# Side-chain swaps in a nanobody against ribonuclease P protein component 2

The target was ribonuclease P protein component 2 from a Candidatus Woesearchaeota archaeon.

Target sequence: MRRETEEGKFSMKKIMPSLREKNRYIAYTIKTSKALNEKNAKKAMYDEIVRKLGELEAAKASLLILDDFKEGKGIIKVNNKYKDKVISALMLINELEGSNVNIETQGVSGTIKKLRRKFTN

Starting nanobody, numbered sequentially along the chain: QVQLQESGGGLVQPGGSLRLSCAASGRLSSRYASSWFRQAPGKEREFVAVANWSKGNKFYADSVQGRFTVSRDDAKNTVYLQMNSLKPEDTAVYYCAIKEWGSGGGSNLYWGQGTQVTVSA

This is the structural model for those sequences.
């Protein structure tokens, strides 16, 4: 019996996916009563996350603030093993650039496409 | 201004359990998150657990996953940390933090004064 898409035909496309680091994408919002420069806000948020995690842990997290940031909304890319630590760091941020803020996690996904579709709505 | 009071700490043997309480003195908004941190002598404060009660997300540090559980009682303005299977390494002062927010942007972050937990044979 032949199976067209099953393992009997070997598949080397995803060989050993368990050996690759898995990424997660965190959708966040920054809300404030004062205007924030989006570029400066991203930088300040990155620095606060690193400060709360420490430089070594932040390096292991492969933390990247993506270019999707606009109107206080954005996406963070992170190693899955550090997803929860980054979410916790975001929860503790109440000030960026001297302005009082609230940062909320809106969603987490293994694929950025799904998150972008859901987040932009 | 909300004030937080932790209670429920004490001396317990390894393998034992304790439940910490964090009572808020004022009315919280319907949108808040609570977290627990701990600090052992000579060490930096470390994350233990966080819950976003608006979204229902909960996250735990790896060192306490499966042993500690967060919960709340809104009628009493109180959040809890249930600590089971305690180990000497859990010895620390435990701090409660609550961040609340509204629809207008910004947030308020409150900290308790801490309660001592000692796990000793």
């Amino acid at each position: 019996m032949r199976r067209e898409t099953e393992e009997g035909k070997f598949s080397m496309k995803k060989i050993m996916p368990s050996l690759r680091e898995k990424n997660r994408y965190i959708a966040y919002t920054i809300k404030t009563s004062k205007a924030l420069n989006e570029k400066n806000a991203k930088k300040a948020m990155y620095d606060e996350i690193v400060r709360k995690l420490g430089e070594l842990e932040a390096a292991k997290a492969s933390l990247l603030i993506l270019d999707d940031f606009k109107e206080g909304k954005g996406i963070i890319k992170v190693n899955n093993k550090y997803k929860d630590k980054v979410i916790s760091a975001l929860m503790l941020i109440n000030e960026l650039e001297g302005s009082n803020v609230n940062i909320e996690t809106q969603g987490v996904s293994g694929t950025i496409k799904k998150l972008r579709r859901k987040f932009t709505n | 201004q909300v004030q937080l009071q932790e209670s429920g700490g004490g001396l317990v043997q390894p393998g034992g359990s304790l439940r910490l309480s964090c009572a808020a003195s004022g009315r919280l908004s319907s949108r808040y998150a609570s977290s627990w941190f701990r600090q052992a002598p000579g060490k930096e404060r470390e994350f233990v657990a966080v819950a976003n009660w608006s979204k229902g997300n909960k996250f735990y540090a790896d060192s306490v996953q499966g042993r500690f559980t967060v919960s709340r009682d809104d009628a009493k303005n109180t959040v809890y940390l249930q600590m089971n299977s305690l180990k000497p390494e859990d010895t620390a002062v435990y701090y409660c933090a609550i961040k609340e927010w509204g629809s207008g942007g910004g947030s308020n972050l409150y900290w308790g004064q801490g309660t001592q937990v000692t796990v000793s044979a």

All structures and binding effects described here were computed, not measured.

1. S107F had a likely negative binding outlook. In the binder's CDR3 loop, S107 had hydrogen-bonded to the backbone of target V101, bonded through its own backbone to target N100, and rested against target N102. The model found no reliable placement for the variant. Phenylalanine is bulky and lacks a hydroxyl, so it probably suited this polar spot poorly.

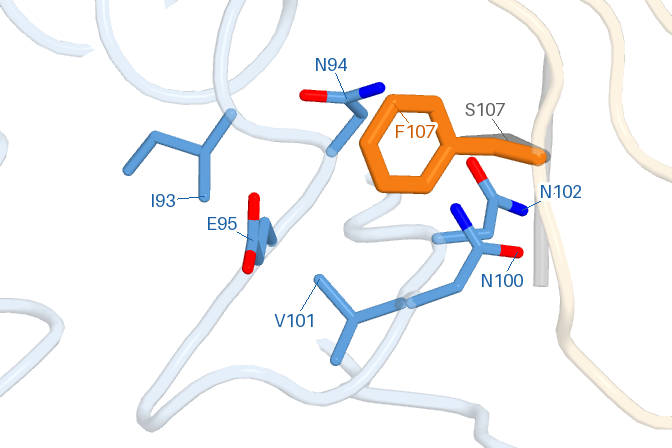
S107F overlaid on the starting pose near target N94, N100, V101 and N102, with the old side chain gray, the new one orange and target residues blue. Here and below, any dashes link polar atoms that lie close in one sampled model; some don't hold up in repeat predictions, and the text doesn't count them.

2. With S34D, S35T and S107Y tried on the starting design, binding dropped sharply, per the model. In CDR1, S34 had made no consistent contact, while S35 had touched target M91. The bound arrangement became uncertain. Another aromatic ring at binder position 107 was a plausible cause, but the CDR1 swaps could also have contributed.

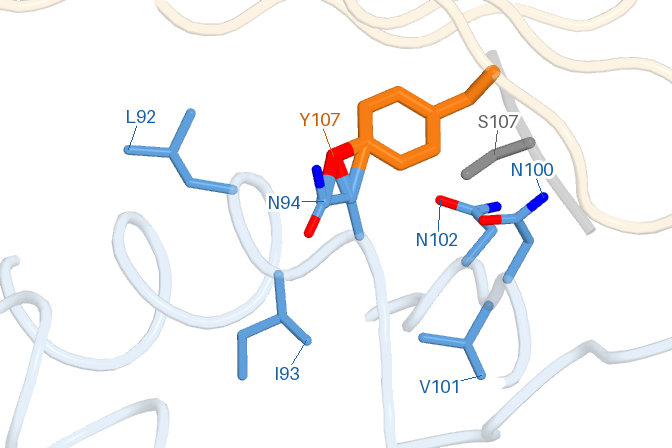
S107Y with target N94, N100, V101 and N102.

3. W101H, G106R and S107T, all within CDR3, were predicted to favor binding strongly. Binder H101 still lay against target N102 but gave up tryptophan's packing and hydrogen bond with target E104, and R106 only grazed target N100. T107 kept serine's bonds, added one to target N100, and packed against target N94 instead of N102, as might suit a hydroxyl joined by a methyl group. In CDR2, N52 gained contact with target E104 and the T105 backbone, and N57 bonded to target Q106, although binder K99 lost its bond to target N102. No swap could be credited alone, and all three entered the current lead.

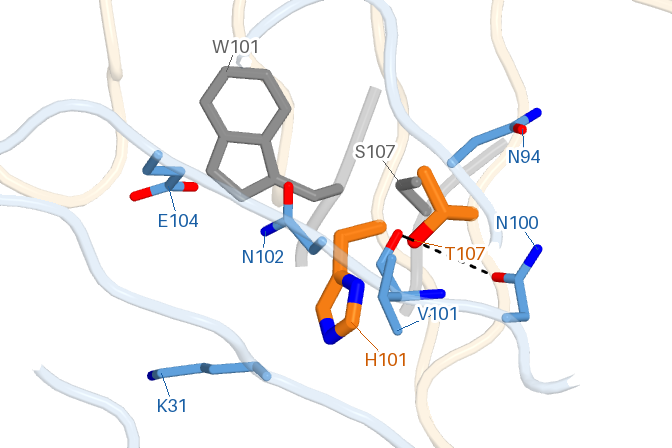
S107T and W101H with target K31, N94, N100, V101, N102 and E104.

4. Introducing S54P into the current lead raised its predicted affinity. S54, in CDR2, had only brushed target E104, and proline made no lasting contact. Elsewhere, the backbone of binder Y60 gained a hydrogen bond to target K83, while binder N57 lost its bond to target Q106. Proline restricts backbone motion and may have steadied the loop. The swap was carried forward.

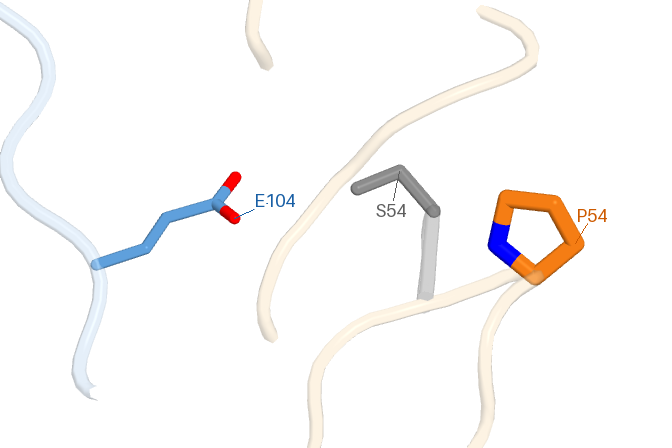
S54P beside target E104.

5. The binding outlook for T107I was likely neutral. Isoleucine packed against target N100, V101 and N102 but lacked threonine's hydrogen bonds to N100 and the V101 backbone. Binder K99 lost bonds to the backbone of target L90 and I103 while gaining contact with N102, and binder N57 regained target Q106. The new contacts may have offset the lost bonds. The current lead kept T107.

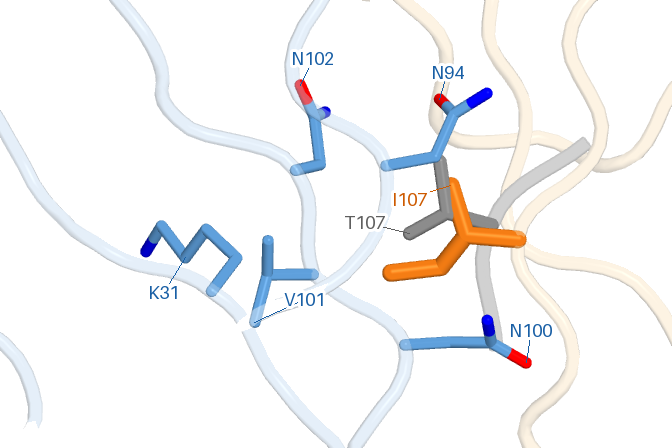
T107I among target K31, N94, N100, V101 and N102.

6. When K99W was tried, modelled binding fell steeply. K99, in CDR3, had lain against target M91 and hydrogen-bonded to the backbone of target L90, M91, I93 and I103. Lysine's slender chain can deliver an ammonium group into a cluster of carbonyl oxygens, which a rigid indole probably could not imitate. No dependable complex emerged, and K99 stayed.

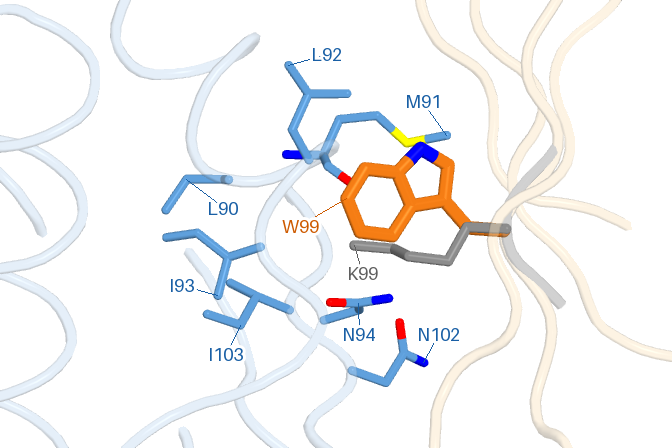
K99W overlaid on the earlier design's pose near target L90, M91, I93 and I103.

7. Together, F59S, A97S and G104Y heavily disfavored binding in the prediction. F59, in CDR2, had covered the target strand from T105 to V108, whereas A97 and G104 in CDR3 had only skimmed target M91 and S33, respectively. The variant could not be placed with confidence. Losing the broad ring was a likely cause, though its effect could not be separated from the others.

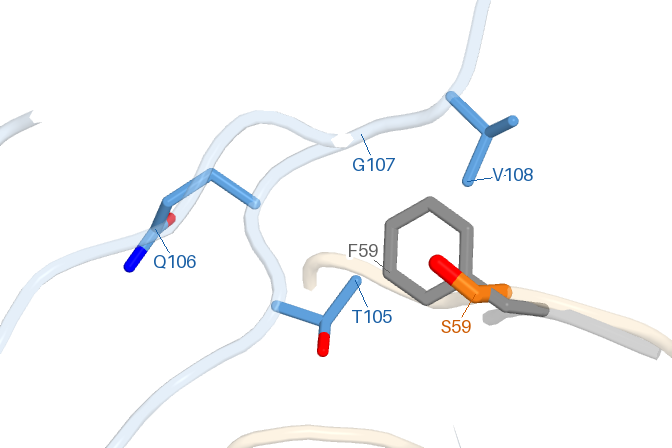
F59S with target T105, Q106, G107 and V108.

8. Introducing V50K, F59A and K99D greatly lowered the expected affinity. The design put a charge at CDR2 position 50, near hydrophobic target I87 and M91, and removed the ring that had covered target T105 to V108. It also set a short, negative side chain where binder K99 had reached the target's backbone carbonyls. Any of these might explain why the model settled on no clear binding mode.

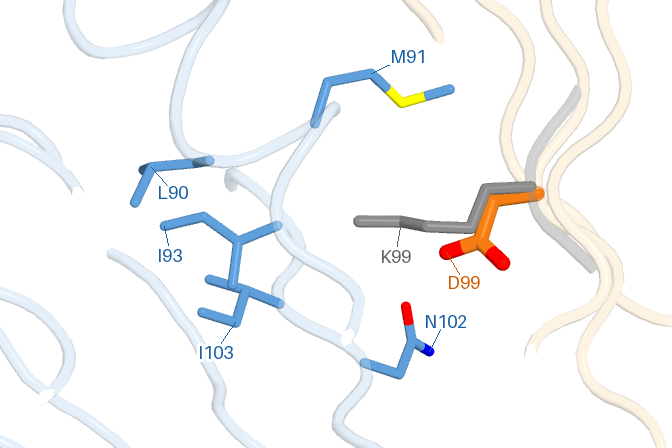
K99D overlaid on the earlier design's pose near target L90, M91, I93 and I103.

9. For F59T alone, the binding outlook was likely negative. Threonine still touched target T105 and V108 but no longer covered Q106 and G107. Binder A33, F37 and D62 also lost contacts with target M91, L92 and D84, respectively. New bonds from binder N57 to target Q106 did not compensate. This single swap suggested that the broad ring helped seat the wider interface, and F59 was retained.

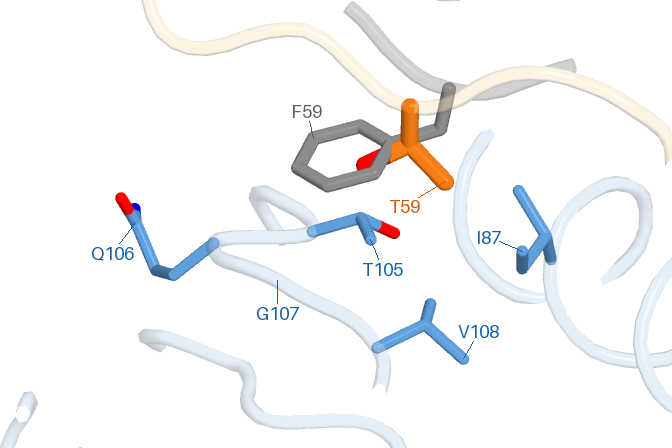
F59T with target I87 and T105 to V108.

10. N57M was tried next, and binding dropped, per the model. In the current lead, this CDR2 asparagine had only light contact with target T105 and Q106, and methionine merely grazed Q106. Hydrogen bonds disappeared between binder K55 and target Q106 and between the binder's Y60 backbone and target K83. The longer, nonpolar side chain may have disturbed its neighbors.

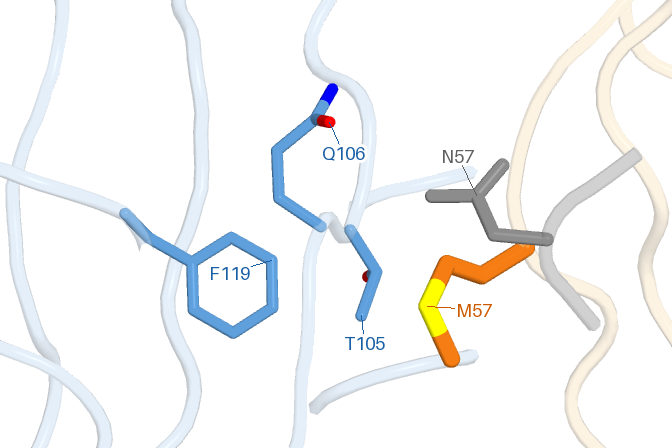
N57M near target T105, Q106 and F119.

11. A33L, S35I and F59M within the binding region were computed to disfavor binding severely. The small CDR1 residues A33 and S35 had both nestled against target M91, so larger replacements may have crowded it. Methionine at binder position 59 remained hydrophobic but lacked the flat face that had lain on the target strand. With no trustworthy bound structure, these explanations remained tentative.

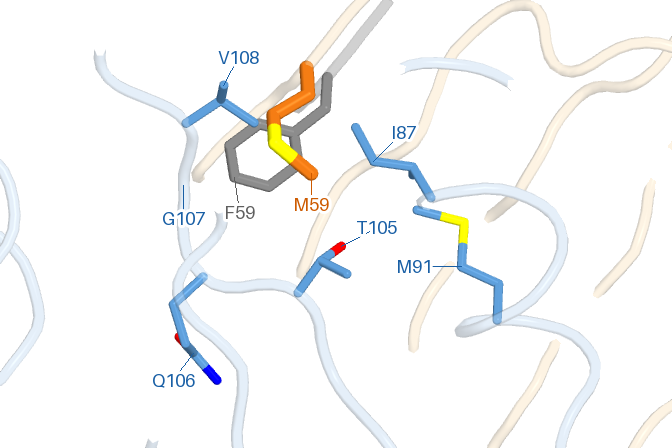
F59M with target I87, M91 and T105 to V108.

12. Introducing K55Q lowered the binder's predicted affinity. K55, in CDR2, had hydrogen-bonded to target Q106, while glutamine found no stable partner. Glutamine can also donate hydrogen bonds, but it is shorter and uncharged, so reach or charge may have mattered. The current lead was unchanged.

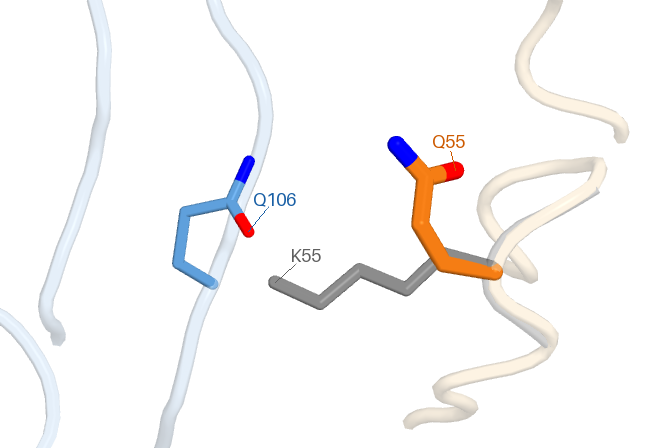
K55Q beside target Q106.

13. K58A had a likely positive binding outlook. Neither lysine nor alanine at this CDR2 position made sustained contact with the target. Nearby, target Q106 exchanged its hydrogen-bond partner from binder K55 to binder N57. That hinted at a small loop adjustment, but the contacts did not explain the gain. K58A joined the current lead.

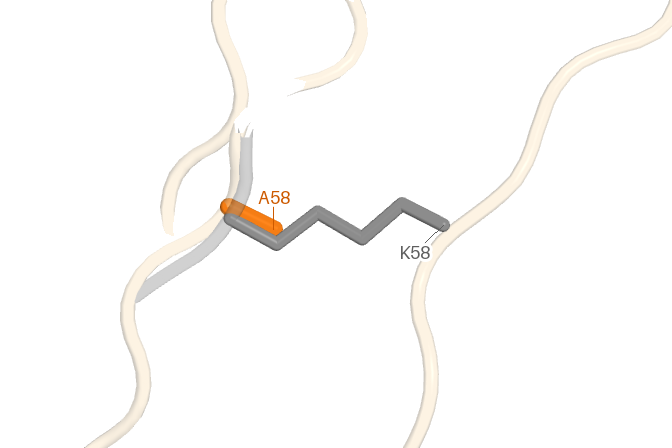
K58A, with no target residue close enough to be drawn.

14. With S34D, K55A and T107I tried together, computed binding fell. Binder positions 34 and 55 lost their faint contacts with target M91 and Q106, respectively. I107 added packing against target N100 but gave up the bond to the V101 backbone. Binder K99 again lost the backbone of target L90 and I103, bonding to N102 instead, and binder N57 lost target Q106. Since T107I alone had been about neutral in an earlier lead, the other swaps or the combination probably carried the cost.

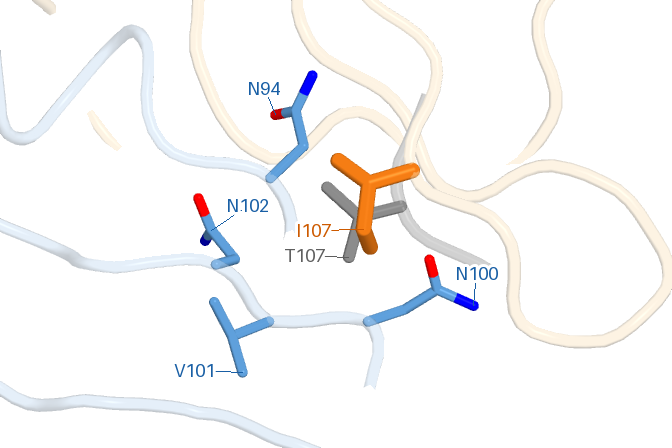
T107I with target N94, N100, V101 and N102.

15. Y32L, within CDR1, disfavored binding in the model. Neither side chain held a regular contact with the target. However, binder K99 lost its bond to the backbone of target I103, even as binder K55 regained target Q106. The tyrosine may have supported the neighboring loops, though the contacts gave no direct explanation. Y32 stayed.

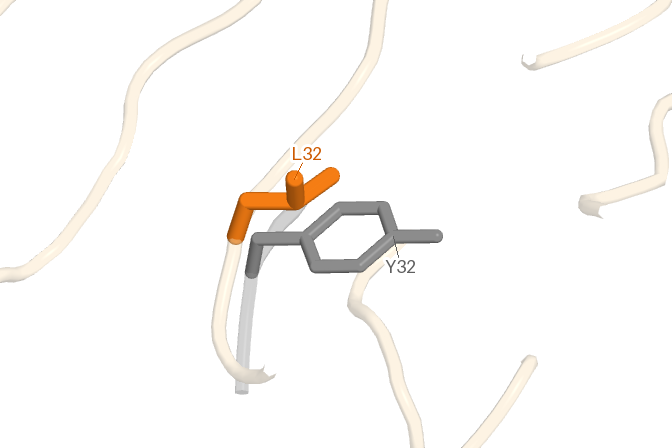
Y32L, with no target residue near enough to show.

16. Introducing F59V, R106S and T107D sharply lowered the predicted affinity. Binder V59 kept part of the strand contact but lost target Q106, and S106 brushed target N94 where arginine had brushed N100. D107 held none of threonine's contacts with target N94 and V101, perhaps because a carboxylate cannot donate a hydrogen bond to a backbone carbonyl. Binder A33 also left target M91. Several patches changed at once, so no single swap could be blamed.

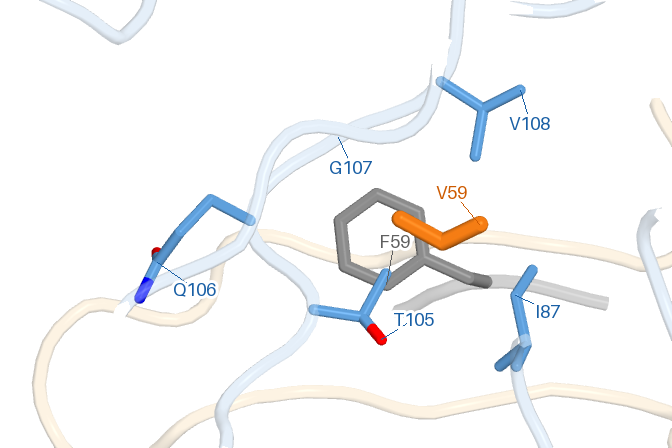
F59V with target I87 and T105 to V108.

17. When S34R, V50L and T107S were tried, binding dropped steeply, per the model. Binder R34 made no stable contact, and L50 pressed against target M91 while binder S35 lost its contact there. S107 kept the bond to the target's V101 backbone but lost threonine's packing against N94 and V101. Bonds from binder N57 to target Q106 and from binder K99 to target L90 also vanished. Crowding near target M91 and the missing methyl group may both have contributed.

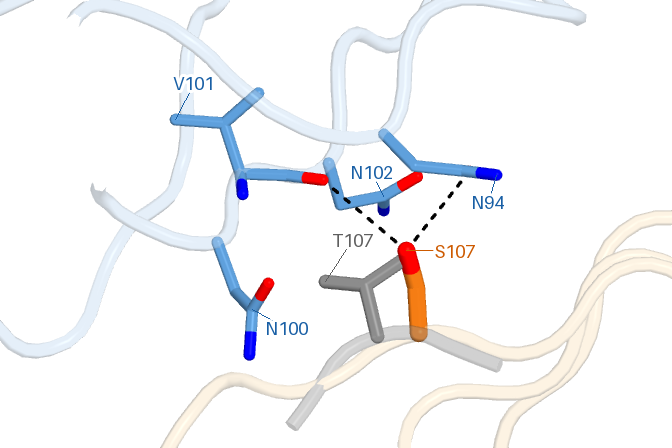
T107S with target N94, N100, V101 and N102.

The best overall was design 13, which carried S54P, K58A, W101H, G106R and S107T. It was predicted to bind far better than the starting nanobody, with a confidently modelled interface.

Final sequence: QVQLQESGGGLVQPGGSLRLSCAASGRLSSRYASSWFRQAPGKEREFVAVANWPKGNAFYADSVQGRFTVSRDDAKNTVYLQMNSLKPEDTAVYYCAIKEHGSGGRTNLYWGQGTQVTVSA

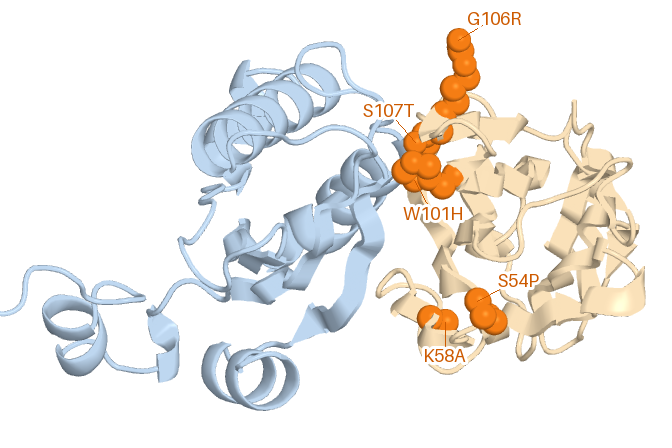
The whole final complex, with the target pale blue, the binder pale orange and side chains that differ from the start as orange spheres.

The predictions favored a binder that held both the target helix around M91 and the strand from T105 to V108. That meant lysine at binder position 99, bonding to the backbone of target L90, M91, I93 and I103, and a broad ring at position 59, covering the strand. Single swaps at either position were unfavorable. Small A33 and S35 on the binder accommodated target M91. Framework F37, F47 and W111 lined the same helix, while binder D62 formed salt bridges with target R24 and K83, although these framework positions were never varied.

Around that core, the predictions favored threonine at binder position 107, offering both a hydroxyl and compact packing, alongside H101 and R106. Isoleucine at 107 was tolerated as a single swap. In CDR2, they favored polar K55 and N57 near target Q106, with P54 and A58 apparently helping indirectly. They argued against phenylalanine at binder position 107, trimming F59, replacing K99 and exchanging Y32 for leucine. Larger or charged side chains at binder positions 33 to 35 and 50 also looked best avoided, though that evidence came only from combined swaps.